# Tuning a nanobody against a cyanobacterial HEPN domain protein

The target, a HEPN domain-containing protein from Cyanobacteriota: MNCQQQNLMSKATESLEAAKLLRDNQYFDYSVSRAYYTMFYLAEAFLEGEAKTFSSHTAVISAFGRDFAKLGKVPREFHRFLIDAQSLRQTGDYGKFQAISAYQANQQIENATKFLTFARDYFKEF

The starting binder, a nanobody of 122 residues: QVQLVESGGGLVQAGGSLRLSCAASGRTSSIKTMGWFRQAPGKERDIVAAIFRKTGATYYADSVKGRFTISRDNAKNTVYLQMNSLKPEDTAVYYCNANKFFFSPSDDGISWGQGTQVTVSS

Here is the predicted structure of the unmutated complex.
């Protein structure tokens, strides 16, 4: 891993710890936002190995799907996790107060944990 | 070319166990990942489990996690799938795969085995 990939992996790790803390304190909207950013930073870490720059969250998510998930370089589920997390973050950001449940926050933390564990193993192998 | 030979399939009662083997031979130096897919009738081939050749890190589909264990013997270029607590929904043809990436169901010039039938009766 290069220095930027290491930085992105550290950001992902810290974001997941923040998501758990926020969930434990019943800030579910903020928790799912941090879980989304966990997975977003992981996607950027994969894409950083290809020396590409992106102008938006949508561009990152699309490129991760096209260049990694579709080609079988990572499990397809992680692209789905990222799409679902982005949608849920937008609901939390723009929806009614307390639009996000404890169940949804827990699910996003589980998804982000699976993705982070895979990414750590991936970068040790490749 | 990489050749893959699977063994260990068969008929087993629900709750039972089977152990699948897959031995790789030929030009194995490019293999990064080995593992198993399965295909039930009328369904697409789905990943079951994978193991990284260098680190030994594993990946499992959610439907088999905690019941199946993938392992390896790098000296023999062989991977194993220990399948415990088998359920009727595990009934499928199990295909060994060797790949230069994590996994791809598409034909990319590494190899697939011929498949071994696993049938779990109630």
């Amino acid at each position: 891993m290069n220095c930027q990939q290491q930085n992105l992996m550290s950001k992902a790790t810290e974001s997941l710890e923040a998501a758990k803390l926020l969930r434990d304190n019943q800030y579910f909207d903020y928790s799912v936002s941090r879980a989304y950013y966990t997975m977003f930073y992981l996607a950027e870490a994969f894409l950083e190995g290809e020396a590409k720059t992106f102008s938006s969250h949508t561009a990152v998510i699309s490129a991760f799907g096209r260049d990694f998930a579709k080609l079988g370089k990572v499990p397809r589920e992680f692209h789905r996790f990222l799409i679902d997390a982005q949608s849920l973050r937008q609901t939390g950001d723009y929806g009614k107060f307390q639009a996000i449940s404890a169940y949804q926050a827990n699910q996003q933390i589980e998804n982000a944990t699976k993705f982070l564990t895979f990414a750590r193993d991936y970068f040790k192998e490749f | 070319q990489v050749q893959l030979v699977e063994s260990g399939g068969g008929l087993v009662q629900a709750g039972g166990s089977l152990r699948l083997s897959c031995a790789a031979s030929g030009r194995t130096s490019s293999i990064k990942t080995m593992g198993w897919f399965r295909q039930a009738p009328g369904k697409e081939r789905d990943i079951v489990a994978a193991i990284f050749r260098k680190t030994g890190a594993t990946y499992y589909a959610d439907s088999v996690k905690g019941r199946f264990t993938i392992s390896r013997d790098n000296a023999k270029n062989t991977v194993y799938l220990q399948m415990n607590s088998l359920k009727p929904e595990d009934t499928a043809v199990y295909y060994c795969n060797a790949n230069k990436f994590f996994f791809s169901p598409s034909d990319d010039g590494i190899s697939w085995g011929q498949g071994t039938q696993v049938t779990v009766s109630s």

The site combines two helical stretches of the target, around Glu77 and from Lys114 to Glu125, with the Gly72 to Pro75 loop and the terminal Phe126. Initially, the binder's CDR2 loop does much of the work: its Phe52 lies against target Phe118, Asp121, Tyr122 and Glu125, while its Tyr59 hydrogen-bonds to target Glu77.

Every structure and effect here is computed, and none is measured. Numbering runs sequentially along each chain, without an antibody scheme. Each step mutates the current lead and is compared with it. Target residues are marked as such, and all others are the binder's.

## Step 1: Lys32 to His, Thr55 to Ser, Asn99 to Leu, Phe101 to Leu

Predicted binding is much stronger. In CDR1, Lys32 touched only target Phe126, whereas histidine also reaches target Tyr122 and Glu125, hydrogen-bonding to the tyrosine's backbone. In CDR3, Leu99 settles against target Lys73 and Tyr122, where asparagine had no steady contact, and Leu101 meets target Phe126 more fully than phenylalanine did. Ser55 preserves threonine's hydrogen bonds to target Glu125.

Better coverage of the aromatic rings plausibly helps, though no mutation can be credited alone. This becomes the current lead.

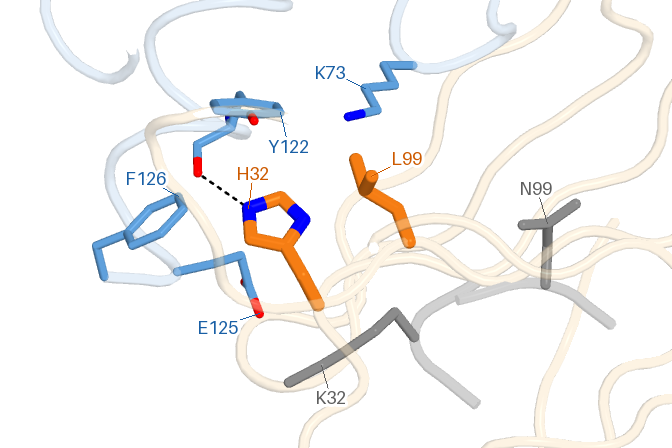
Lys32 to His and Asn99 to Leu near target Lys73, Tyr122 and Phe126, with old side chains gray, new ones orange and target residues blue. Here and below, any dashes link polar atoms that lie close in one sampled model; the text follows the consensus of the predictions, so the two can differ.

## Step 2: Phe52 to Tyr, Lys54 to Val, Ser104 to Val, Ile110 to Phe

The predicted effect is strongly negative, and no reliable pose emerges. Tyrosine adds a hydroxyl to the well-surrounded Phe52 ring, valine shortens a side chain that lay along target Glu125, and phenylalanine adds bulk beside target Gly72 and Lys73. Ser104 had no steady partner. The cause cannot be singled out.

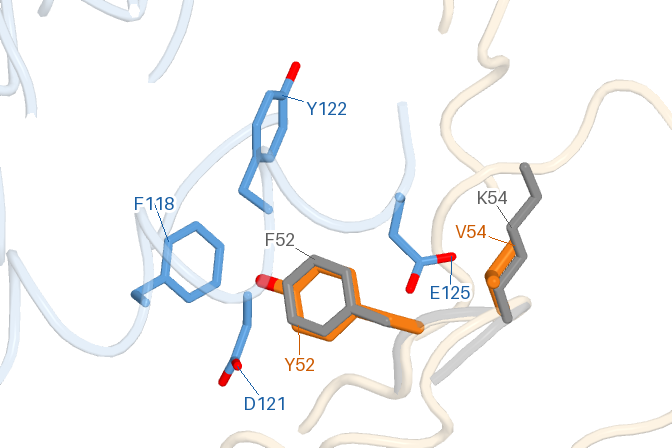
Phe52 to Tyr and Lys54 to Val, laid onto the earlier pose near target Phe118, Tyr122 and Glu125.

## Step 3: Pro105 to Met

This CDR3 mutation is expected to hurt. Proline only grazed target Glu50, and methionine only grazes target Lys52, while Asn97 loses its hydrogen bond to the target Gly72 backbone. Proline restricts backbone motion, so its value may lie in shaping the loop.

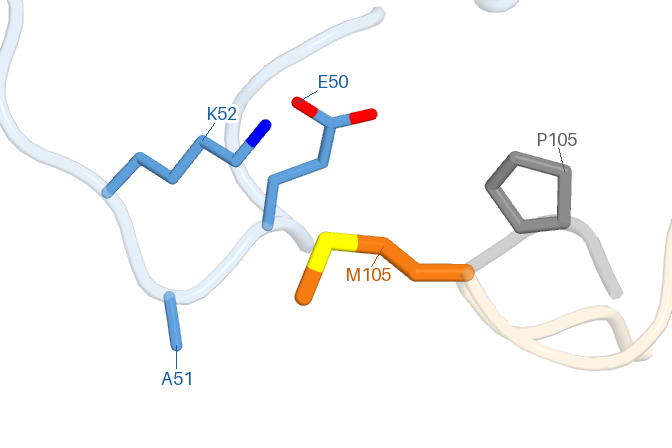
Pro105 to Met near target Glu50 and Lys52, with the old binder laid onto the new pose.

## Step 4: His32 to Lys, Asp108 to Thr, Ile110 to Val

Together these are predicted to impair binding severely. The pose shifts, and Lys32 keeps only histidine's contact with target Glu125. Val110 loses isoleucine's hold on target Gly72 and Lys73, and Thr108, like aspartate, finds no steady partner. Hydrogen bonds from Lys54 and Asn97 also disappear, so the binder seems to lose its grip on both sides of the site.

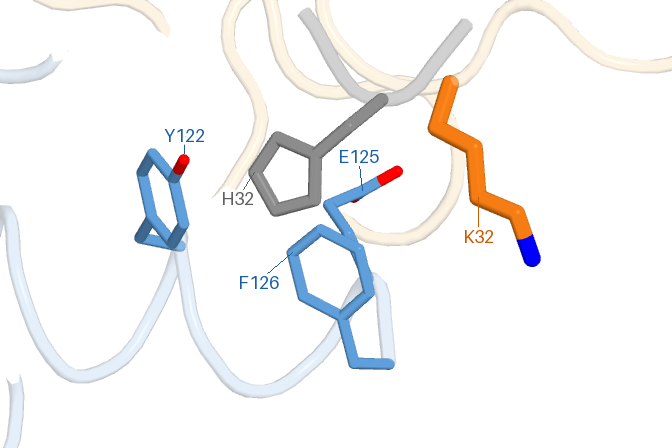
His32 to Lys beside target Tyr122, Glu125 and Phe126.

## Step 5: Pro105 to Asp

Predicted binding is far weaker, with no dependable placement of the binder. As in step 3, the loop loses proline's constraint. Aspartate may also bring negative charge near target Glu50, which could explain why it fares worse than methionine.

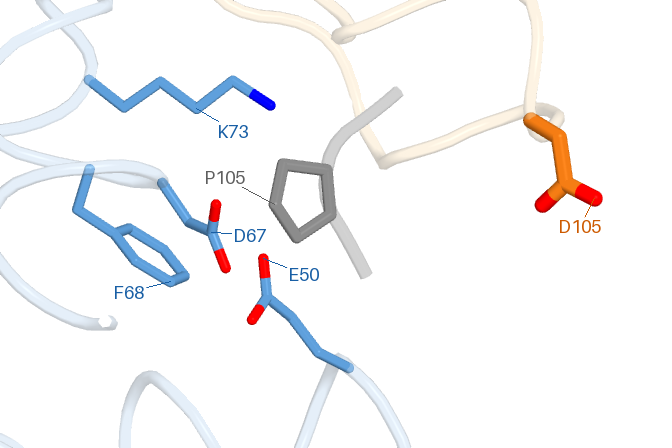
Pro105 to Asp, laid onto the earlier pose near target Glu50, Asp67 and Lys73.

## Step 6: His32 to Val, Ser55 to Asn, Phe103 to Ile, Ser104 to Leu

The predicted effect is large and negative, leaving the pose uncertain. Valine cannot make histidine's side-chain hydrogen bond, and asparagine alters the group facing target Glu125. Phe103 only brushed the target and Ser104 had no steady contact, though replacing them could reshape CDR3.

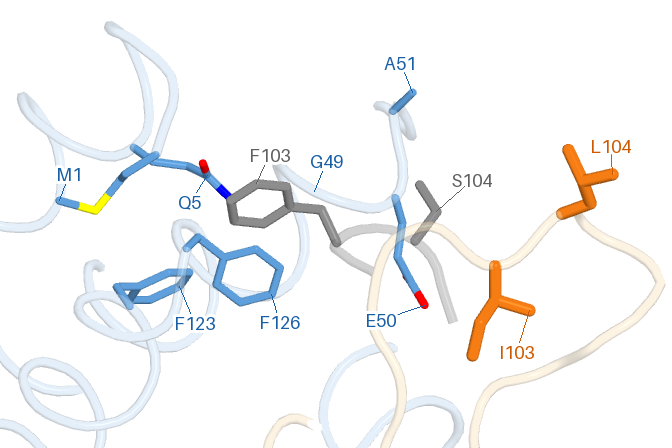
Phe103 to Ile and Ser104 to Leu, laid onto the earlier pose near target Gln5, Glu50 and Phe126.

## Step 7: His32 to Lys, Thr33 to Arg, Asp108 to Thr

This combination is predicted to improve binding. Where Thr33 had no steady contact, Arg33 hydrogen-bonds to the backbone of target Gly72 and Lys73, a natural role for a long side chain rich in donors. The pose shifts, and position 108 now engages, its threonine bonding to target Lys73 and touching target Phe126. Lys32 again contacts only target Glu125, and Arg53, Lys54 and Asn97 each lose a hydrogen bond.

Step 4 shared two of these mutations, so the difference lies in gaining Arg33, keeping Ile110, or both. This becomes the current lead.

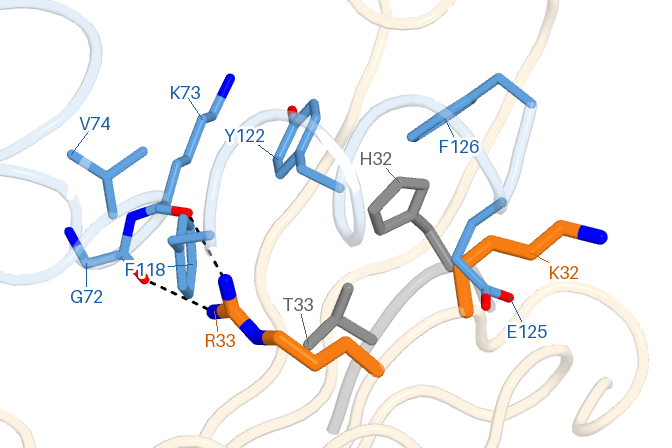
His32 to Lys and Thr33 to Arg near target Gly72, Lys73, Tyr122 and Glu125.

## Step 8: Ile110 to Val

Predicted binding is essentially unchanged. The smaller side chain still rests against target Lys73, and Trp112 gains contact with target Gly72. Tolerance of valine here hints that Arg33 made the difference between steps 4 and 7. The current lead keeps isoleucine.

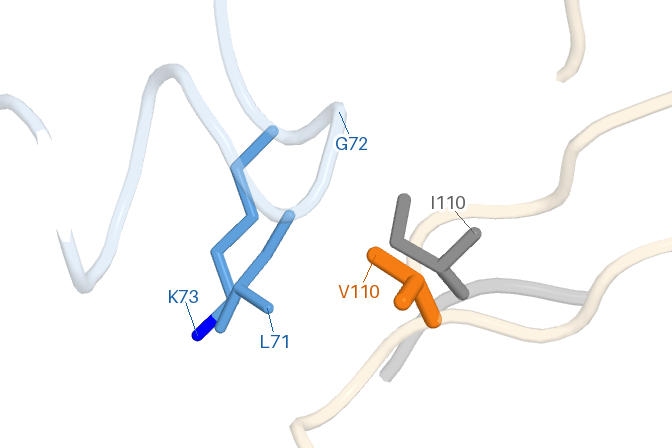
Ile110 to Val beside target Leu71, Gly72 and Lys73.

## Step 9: Arg33 to Asp, Phe52 to Trp, Ser104 to Leu, Pro105 to Met

These are expected to hurt badly, and the binder finds no convincing pose. Aspartate cannot donate arginine's hydrogen bonds to the target loop, and tryptophan may crowd the space Phe52 fills. Pro105, which touches target Phe126 in the current lead, is also lost, while Ser104 had no steady contact to lose.

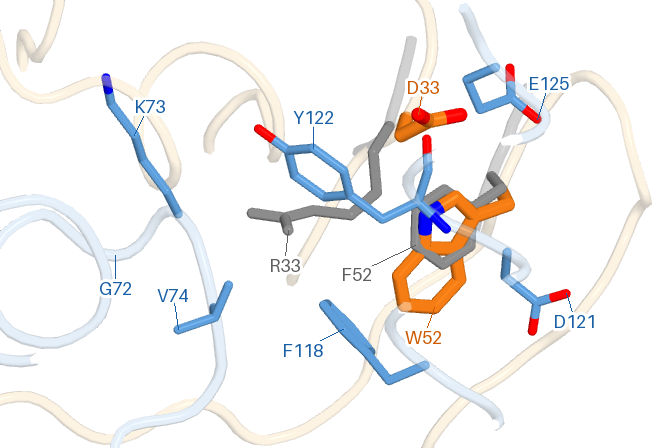
Phe52 to Trp and Arg33 to Asp, laid onto the earlier pose near target Gly72, Lys73, Phe118 and Tyr122.

## Step 10: Phe102 to Lys

The predicted effect is positive. Neither side chain steadily touches the target from this CDR3 position, so direct contacts do not explain it. Elsewhere, Lys32 gains a hydrogen bond to the backbone of target Glu125, and Ser55 gains one to the same residue, suggesting an indirect adjustment of fit. This becomes the current lead.

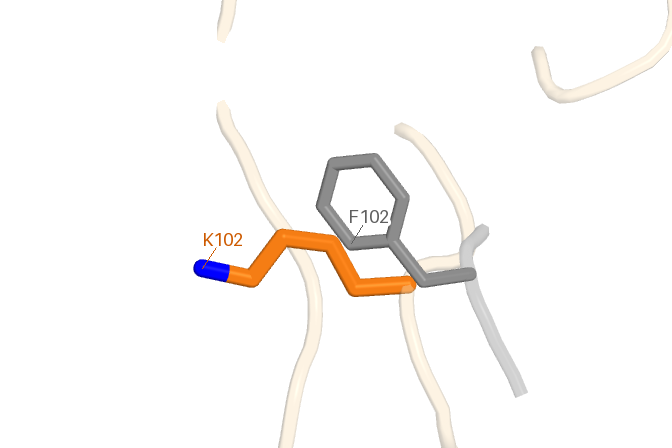
Phe102 to Lys, with no target residue close enough to be drawn.

## Step 11: Lys32 to His, Arg53 to Asn, Ser106 to Asn, Ile110 to Pro

Predicted binding is weaker. His32 reaches target Tyr122 but gives up lysine's hydrogen bond to target Glu125 and its contact with target Phe126. Asn106 loses serine's links to target Gln5 and Gly49, and Pro110 touches target Gly72 instead of Lys73. A new bond from the Asn53 backbone to target Glu125 apparently fails to compensate.

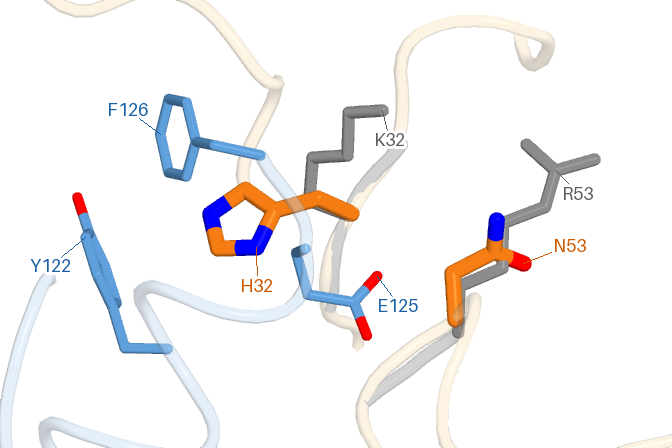
Lys32 to His and Arg53 to Asn near target Tyr122, Glu125 and Phe126.

## Step 12: Ser55 to Leu

Leucine is predicted to impair binding. The binder's backbone still bonds to target Glu125, but the serine hydroxyl's bond is replaced by contact with target Lys124. Lys32 also loses its hydrogen bond. A small polar group seems to suit this acidic neighbor better than a hydrocarbon.

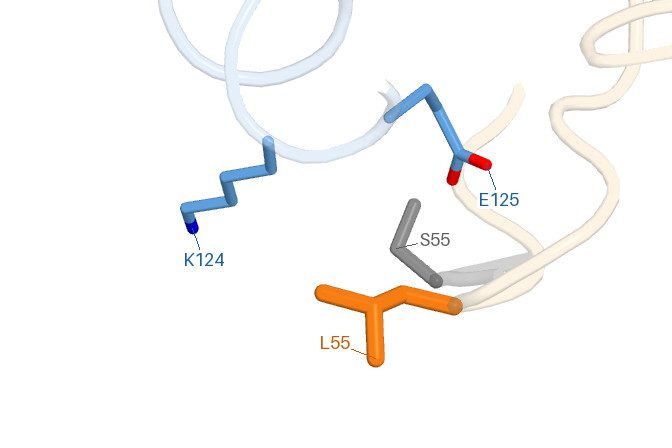
Ser55 to Leu beside target Lys124 and Glu125.

## Step 13: Arg53 to Lys, Leu99 to Val, Ile110 to Tyr

Here the predicted effect is sharply negative. Lys53 and Tyr110 roughly reproduce the old contacts, but Val99 only skims target Tyr122 and Phe126, where leucine sat against target Lys73 and Tyr122. Lys32 and Ser55 also lose hydrogen bonds to target Glu125. Valine's shorter reach is a plausible cause, though not an isolated one.

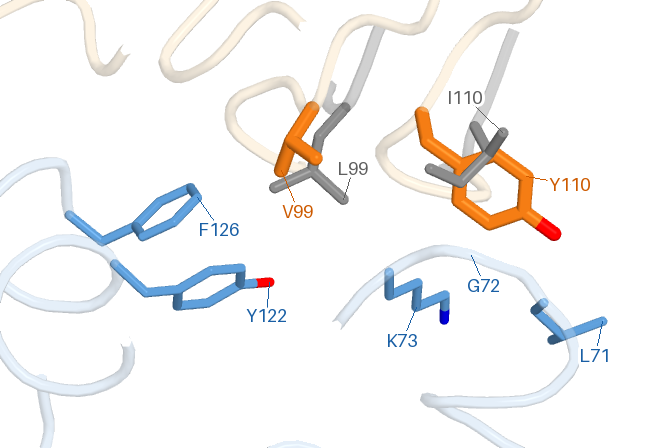
Ile110 to Tyr and Leu99 to Val near target Lys73, Tyr122 and Phe126.

## Step 14: Arg33 to Leu, Pro105 to Ser, Thr108 to Asp, Ile110 to Val

Predicted binding is much weaker. Leu33 cannot make arginine's hydrogen bonds, and the pose shifts. Ser105 and Asp108 both lose contact with target Phe126, as does Leu101, and Asp108 drops threonine's bond to target Tyr122. Val110 only brushes the target loop. Uncovering the aromatic patch probably compounds the loss of arginine.

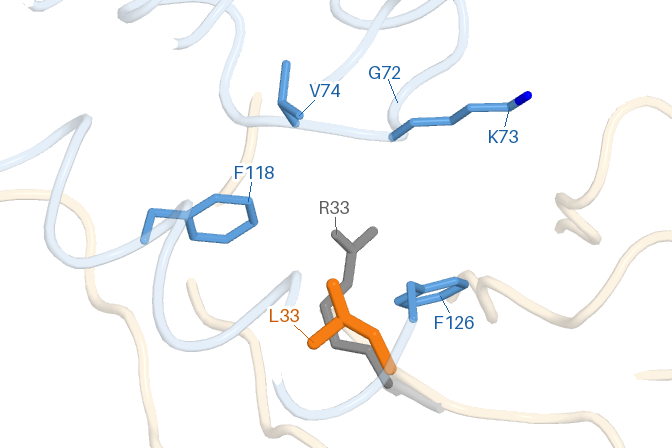
Arg33 to Leu near target Gly72, Lys73, Phe118 and Phe126.

## Step 15: Arg33 to Ser, Leu101 to Gly, Thr108 to Asp, Ile110 to Val

This set is expected to hurt. Ser33 no longer reaches the target loop, and Gly101 has no side chain to cover target Phe126. Asp108 retains only its backbone bond to target Lys73, which Val110 still touches. A new salt bridge from Lys102 to target Glu50 seems insufficient to offset these losses.

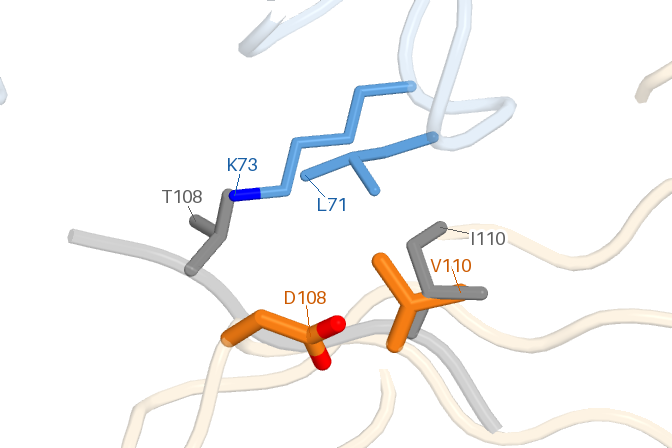
Thr108 to Asp and Ile110 to Val near target Leu71 and Lys73, with the old binder laid onto the new pose.

## Step 16: Arg33 to Asp, Phe52 to Tyr, Tyr59 to Asp

The mutations are predicted to impair binding greatly, and no trustworthy pose results. Besides disturbing positions 33 and 52, they remove a ring that lay against target Pro75, Lys114 and Phe118. They also put an acid where tyrosine bonded to target Glu77, which may cause repulsion.

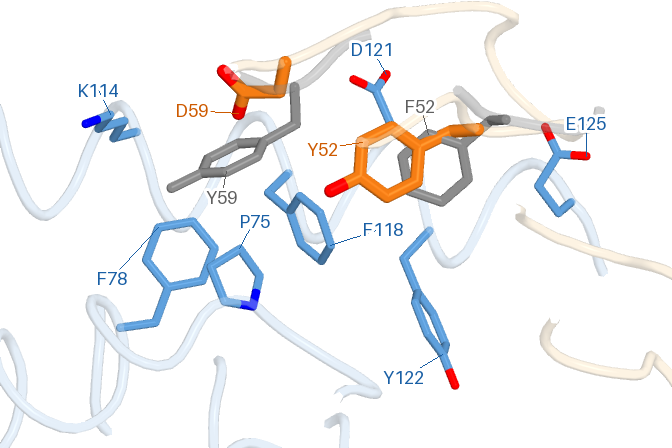
Tyr59 to Asp and Phe52 to Tyr, laid onto the earlier pose near target Pro75, Lys114, Phe118 and Tyr122.

## The final design

The best design overall comes from step 10: QVQLVESGGGLVQAGGSLRLSCAASGRTSSIKRMGWFRQAPGKERDIVAAIFRKSGATYYADSVKGRFTISRDNAKNTVYLQMNSLKPEDTAVYYCNALKLKFSPSDTGISWGQGTQVTVSS

It carries Thr33 to Arg, Thr55 to Ser, Asn99 to Leu, Phe101 to Leu, Phe102 to Lys and Asp108 to Thr, with position 32 back to lysine. Predicted binding is much stronger than at the start, and the modelled interface is confident.

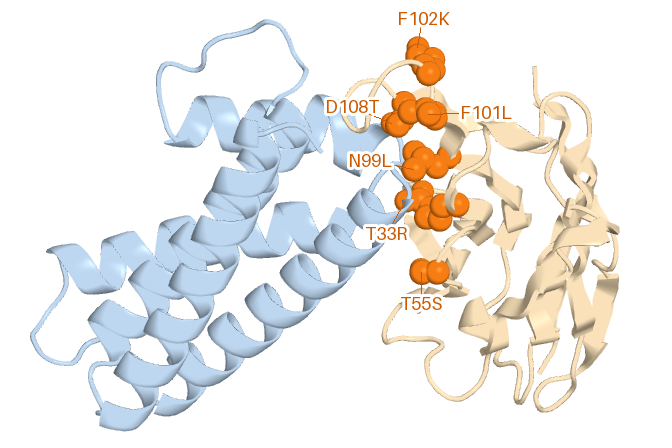
The final complex, with the target pale blue, the binder pale orange and side chains that differ from the start as orange spheres.

## What this target wants

The predictions favor covering the target's Phe118, Tyr122 and Phe126 with the binder's Phe52, Tyr59, Leu99, Leu101, Pro105 and Thr108. Around this patch they favor hydrogen-bond donors: Arg33 for the backbone of target Gly72 and Lys73, and Lys32 and a small hydroxyl at 55 for target Glu125. Lysine is preferred to phenylalanine at 102, and either isoleucine or valine suits 110 in the later pose.

Single mutations argue against leucine at 55 and, in the earlier pose, methionine or aspartate at 105. The predictions also discourage replacing Arg33, enlarging Phe52, shortening Leu99 or Leu101, and placing aspartate at 59 or 108, although these warnings rest on mutations made in combination.